Reading antibody swaps against a CsbD-like protein

The target is a CsbD-like domain-containing protein from Chloroflexota, possibly a single domain of it: MNYDILRDKWDQVQGELMKWWERLNDDDLQRIDGSSDELARLLQERYGYSQQEALFQIDEFLEKTEAKLHLLQQQR

The starting binder is an antibody Fv: VH: EVKLDETGGGLVQPGRPMKLSCVASGFDFSKFRMNWVRQSPEKGLEWVAQIFPKESGGETYYSDSVKGRFTISRDDSKSSVYLQMNNLRAEDMGIYYCTSTRASITYWGQGTLVTVSA VL: DVVMTQTPLSLPVSLGDQASISCRSSQSLLSFIGITRLHWYLQKPGQSPKLLIYKLSNRASGVPDRFSGSGSGTDFTLKISRVEAEDLGVYFCSQTLTLLVTFGGGTKLEIK

Co-folded model of the target and the binder:
């Protein structure tokens, strides 16, 4: 991963995180603060995922979220 | 072995409804995005509809050509995805594939033929 | 909508030859995180499409290493280093950068 969208787009994506992973709370979002490494650690802690599964989850989240942000920018 | 088995296709008159079903096996269905993709000689492969896992919000999305007429749904207890097609038109004719996706890995069923003819 | 354009429409080859199939997109498929959301499928005669390459260059499970994907921006290439009879069929590229998924028109690989 050559670029971490969580860091660059944090304000735009953090609201989607809690919809995607209901076990994350506002304190978790402050801890993540745009770090995909921290998000992966929290997913392992809260959901018992392996590191590999946490990364798969993050890829799915980012794919959907990027597509939604792209669509919203094109509409208005 | 991953299997996706579509049923419900056949001959239908224009303006009538039809419901397609797809039963999945060989993977954790509840974790996968499900789609319907259709194929015709005139238009090739066209994505039709998508439904996300319930744990990811369960959102649905449709191509503009079917929006308002088609409804995708899933039943995780039956490992099944459905496509309710209302007010069918000639341009809806084709082979309908059920597909499943996770982490950009996509599996396809064998397809079910939908023929729209008076 | 992102338009996907494939060339050639038909590619006749001899067994053992190298084959090269082109796909172009109407906009960049490079995501904000540096992942190119371009995929390749093979539809063999009488079968449904099957995933061949995902995210530009990753081979799906069971796909031989004679298949490779490459490209950048809006220009993508699928290469087959030594064509075998089991490779015959129609190849499709697809993009998933947007929720409105789109496919190329297909390239038929055939023996002649």

The site is largely helical, with acidic E53, D59, E60, E63 and E66 lying among greasier residues such as I5, W20, F56 and L62. Binder residues are marked HC (heavy chain) or LC (light chain), and unmarked residues are the target's. Numbering runs sequentially along each chain. All structures and binding effects here are computed predictions, not laboratory measurements. Each candidate is compared with the baseline, the best design so far.

We begin with HC S56R in CDR-H2, where serine rests against W20 and makes a backbone hydrogen bond to K64. Should the binder carry this swap, its predicted affinity will hold about steady, so the baseline stays. Arginine keeps W20 and hydrogen-bonds to its backbone and to Q57, but the K64 bond and a salt bridge from HC R33 to E60 disappear. Gains and losses probably cancel.

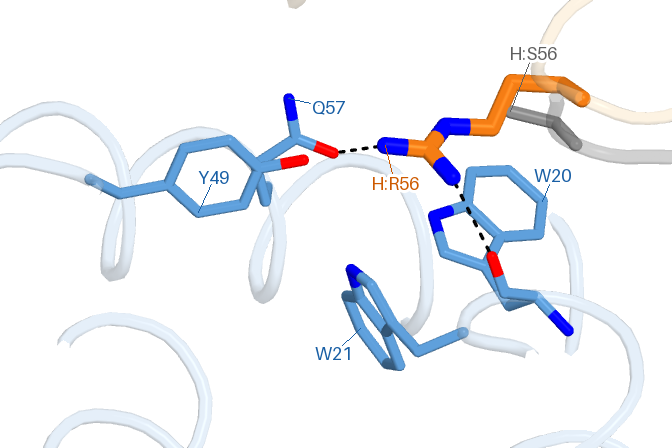
HC S56R, with the old side chain gray, the new one orange, and target W20, W21, Y49 and Q57 blue. Dashes in these pictures mark polar contacts in a single prediction; some don't hold up in repeat predictions, and the text doesn't count them.

LC T96I and LC L99R come together in CDR-L3, where threonine hydrogen-bonds to E63 and leucine touches A67. This form is predicted to perform worse than the baseline. It yields no reliable bound structure, so contacts cannot explain the result, though isoleucine necessarily lacks threonine's hydroxyl.

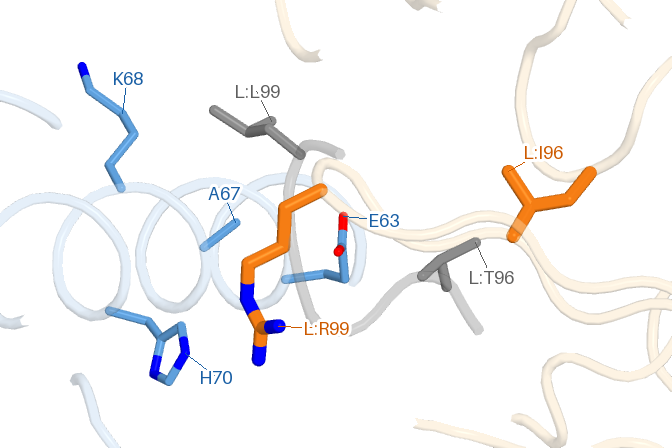
LC T96I and LC L99R with target E63, A67, K68 and H70.

HC A103D changes a CDR-H3 alanine that sits against F56 and bonds through its backbone to E60. The computed binding call is a loss. The placement is again uncertain, but a carboxylate would plausibly be unwelcome beside D59 and E60.

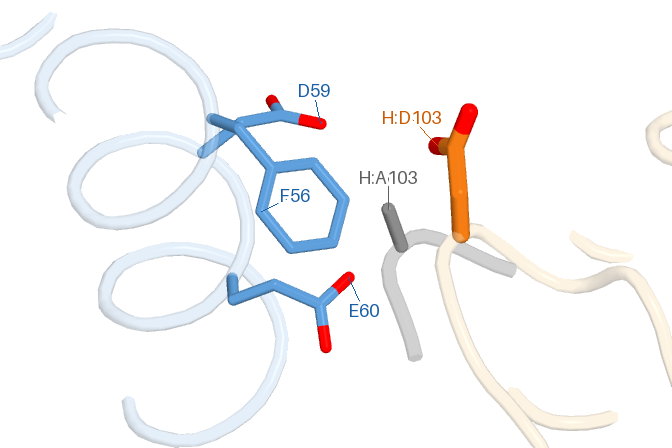
HC A103D with target F56, D59 and E60.

LC I33F replaces a CDR-L1 isoleucine touching I5, L62 and E66. With this swap, predicted affinity rises, and it enters the baseline. The ring meets K9, V13, L62, T65 and E66, while neighboring LC F32 gains Q12. Broader coverage of this partly greasy patch probably outweighs the loss of the HC R33 and HC A103 bonds to E60.

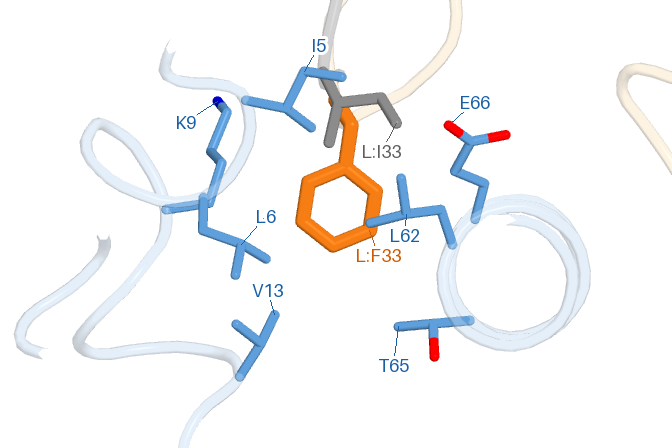
LC I33F, with the old binder laid onto the new pose, near target I5, K9, V13, L62, T65 and E66.

LC F33W enlarges that ring, while LC G34T replaces the adjacent glycine, which has no steady target contact. This form is expected to perform worse than the baseline. Tryptophan adds I5, L6, F61 and several hydrogen bonds, and threonine stays off the target. These contacts do not explain the decline. The ring may be too bulky, or the loop may need glycine's flexibility.

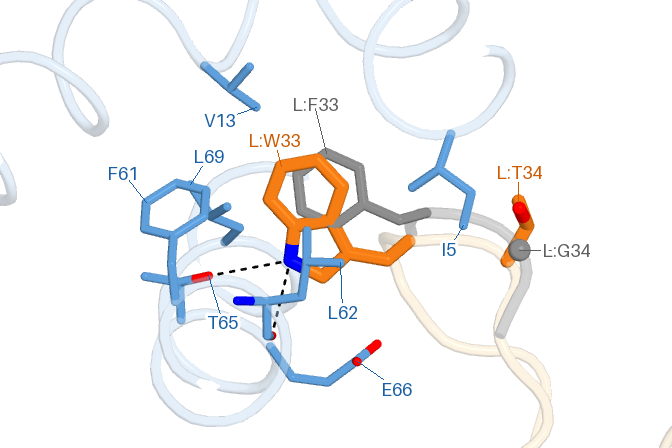
LC F33W and LC G34T with target I5, V13, F61, L62, T65 and E66.

HC R33I, in CDR-H1, replaces an arginine salt-bridged to E63, and LC L97G replaces a CDR-L3 leucine touching H70. The predicted binding call is a large loss. Neither new residue holds the target. Giving up both a charge pair and a nonpolar contact is the likely cost, though their shares are unknown.

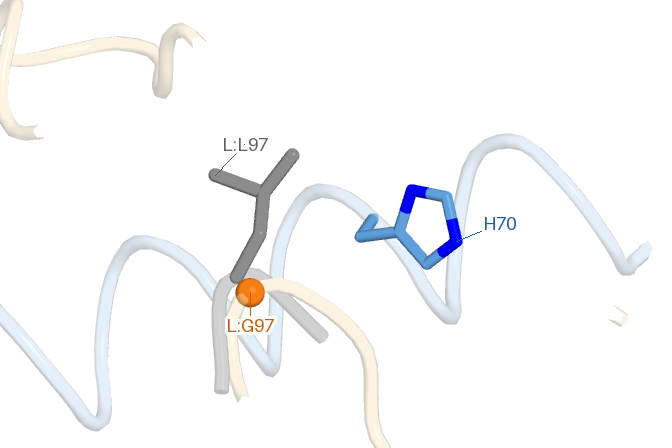
LC L97G with target H70.

LC T98W changes a CDR-L3 threonine lying against H70. Should the binder carry it, modelled affinity will rise, and the swap joins LC I33F in the baseline. Tryptophan spans E66 and H70, although LC Q27 and LC L97 let go of H70. Its broad face probably covers this stretch of helix better.

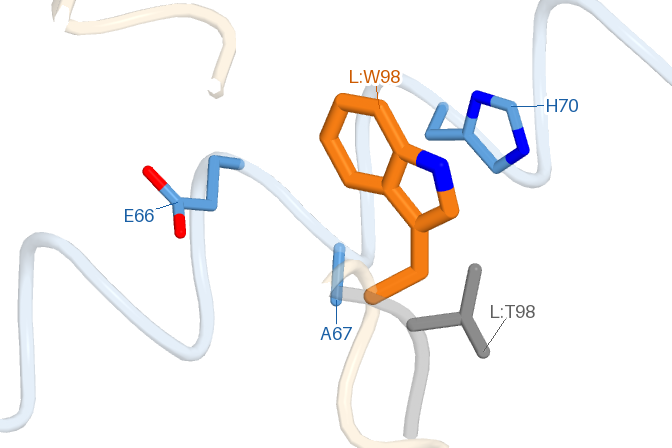
LC T98W with target E66, A67 and H70.

Next door, LC L99S shortens a leucine that now contacts E63 and A67. This form is predicted to perform worse than the baseline. Serine only grazes E63 and leaves A67, suggesting that the position needs nonpolar bulk.

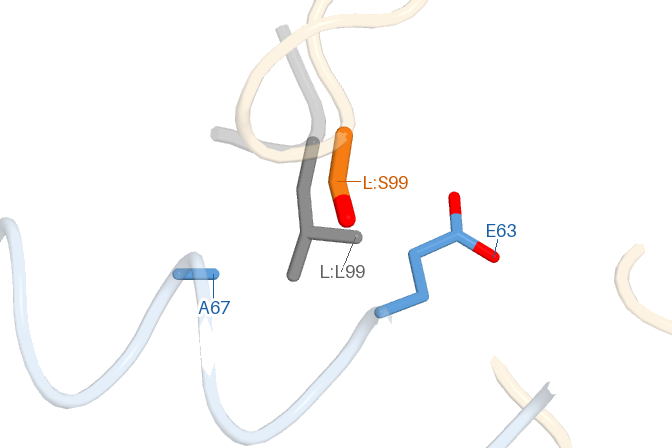
LC L99S with target E63 and A67.

HC P53L in CDR-H2 comes with LC I35L in CDR-L1. The proline just brushes E60, as the isoleucine does I5 and L62. The computed binding call is a loss. HC L53 remains marginal, LC L35 settles against I5, and LC W98 shifts from E66 to A67. These small changes offer no clear explanation, though removing proline may loosen its loop.

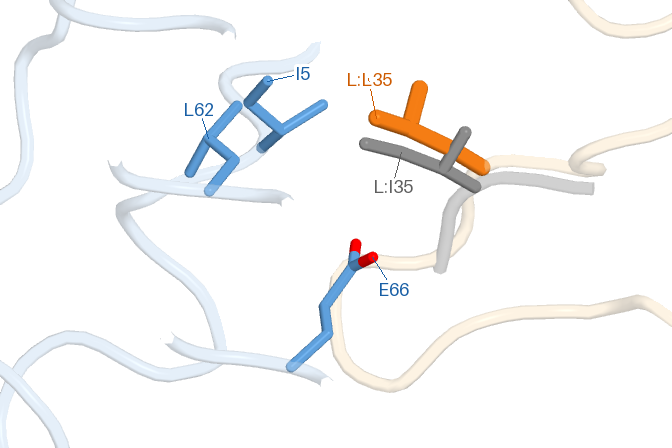
LC I35L with target I5, L62 and E66.

LC G34V and LC R37P both alter CDR-L1. The glycine makes no lasting contact, whereas the arginine lies along E63 and E66 and salt-bridges to E66. With this pair, predicted affinity falls. Neither replacement engages the target, although nearby residues gain hydrogen bonds to E66. The missing charge is a likely cause, but both swaps also restrict the backbone.

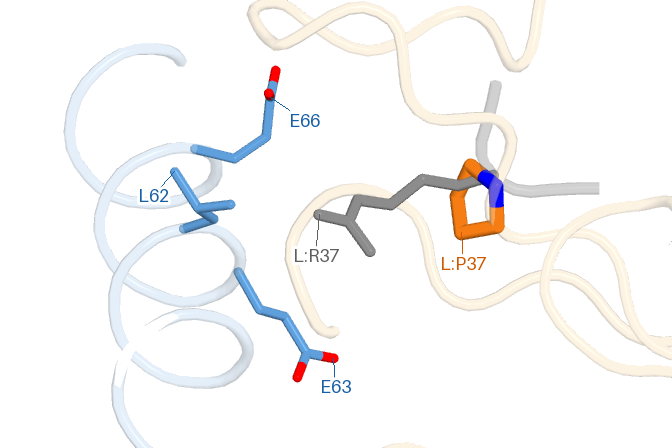
LC R37P with target L62, E63 and E66.

LC F33L replaces the ring touching K9, V13, L62, T65 and E66. This form is expected to perform far worse than the baseline. Leucine picks up I5 but loses V13 and T65. Like the original isoleucine, it is greasy yet apparently lacks the reach and flat face that suit this patch.

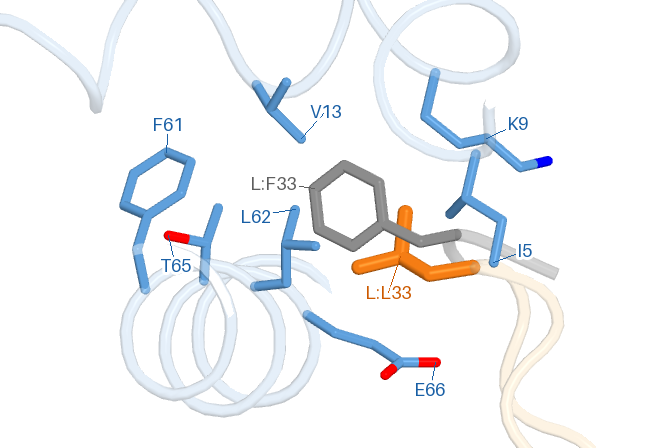
LC F33L with target I5, K9, V13, L62, T65 and E66.

HC F52R changes a CDR-H2 ring resting on E60 and K64. The predicted binding call is a loss. Arginine finds no stable partner, and HC S56 loses a hydrogen bond to E60. Even on an acidic target, positive charge may fit poorly where a ring lay against a lysine.

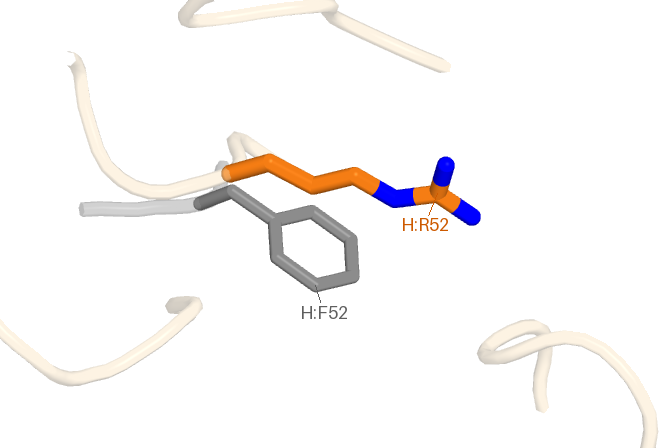
HC F52R, with the old binder laid onto the new pose and no target residue close enough to draw.

LC F32G and LC F33Q replace adjacent rings, the first touching K9, Q12, E66 and L69, the second reaching V13, L62 and T65 as well as K9 and E66. Should the binder carry both, predicted affinity will fall steeply. Glycine offers only a backbone bond to E66, and glutamine skims the surface. Stripping away so much nonpolar contact probably explains the drop.

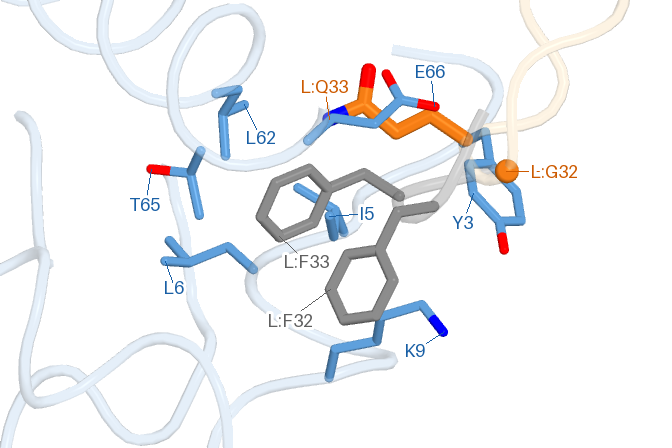
LC F32G and LC F33Q with target I5, K9, L62, T65 and E66.

LC W98K replaces the tryptophan spanning E66 and H70. This form is predicted to perform worse than the baseline. Lysine keeps H70 but forms no salt bridge with E66. Like threonine, it probably offers too little surface here.

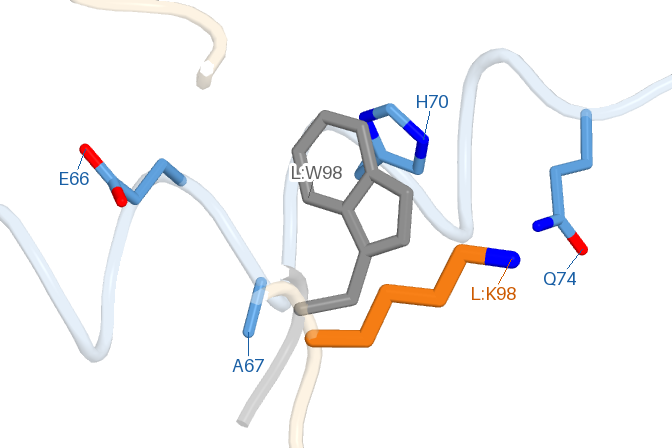
LC W98K with target E66, A67, H70 and Q74.

HC F52W enlarges the ring on E60 and K64, while HC R102Y replaces a CDR-H3 arginine that salt-bridges to E53 and touches F56. The computed binding call is a gain, and both are kept. Tryptophan contacts W20 and K64. Tyrosine lies against E53, F56 and E60 and hydrogen-bonds to E53 and Q57. Meanwhile, HC K31 takes over the E53 salt bridge and HC R33 regains E60. Added aromatic contact with charge pairing preserved may explain the gain, but neither swap can be credited alone.

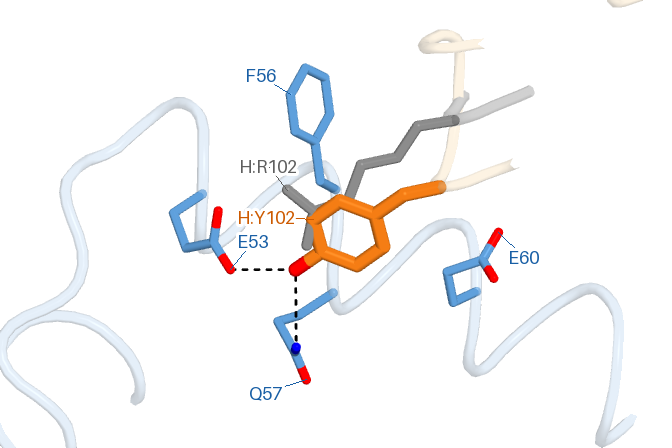
HC R102Y with target E53, F56, Q57 and E60.

The best design overall carries LC I33F, LC T98W, HC F52W and HC R102Y. It is predicted to bind far better than the start, with moderate confidence in the modelled interface.

Its sequence is: VH: EVKLDETGGGLVQPGRPMKLSCVASGFDFSKFRMNWVRQSPEKGLEWVAQIWPKESGGETYYSDSVKGRFTISRDDSKSSVYLQMNNLRAEDMGIYYCTSTYASITYWGQGTLVTVSA VL: DVVMTQTPLSLPVSLGDQASISCRSSQSLLSFFGITRLHWYLQKPGQSPKLLIYKLSNRASGVPDRFSGSGSGTDFTLKISRVEAEDLGVYFCSQTLWLLVTFGGGTKLEIK

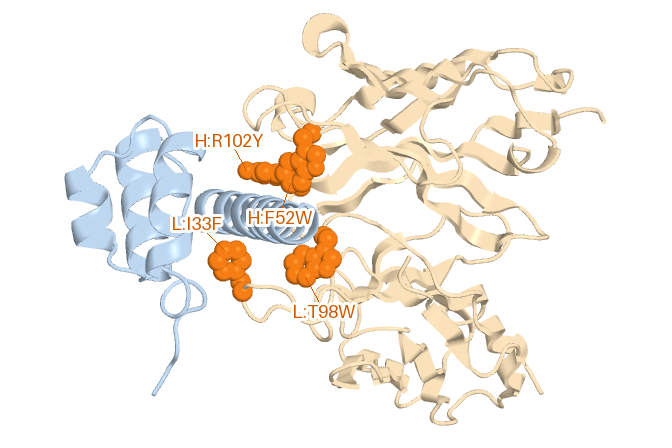
The final complex, with the target pale blue, the binder pale orange and the changed side chains as orange spheres.

The predictions favor aromatic surfaces backed by well-placed positive charges. The clearest preferences are phenylalanine at LC 33, over V13, L62 and T65, tryptophan at LC 98, across E66 and H70, and leucine at LC 99, against A67. Support from paired swaps is less direct, but favors keeping LC F32, combining HC W52 near W20 and K64 with HC Y102 near F56, and retaining HC R33 and LC R37 opposite E60, E63 and E66.

The predictions discourage shrinking these nonpolar side chains, putting an acid at HC 103, or trading rings for positive charges at HC 52 and LC 98. Glycine looks safest at LC 34, although it is never changed alone. Extra contacts do not by themselves promise better predicted binding, so match each side chain to the patch it faces.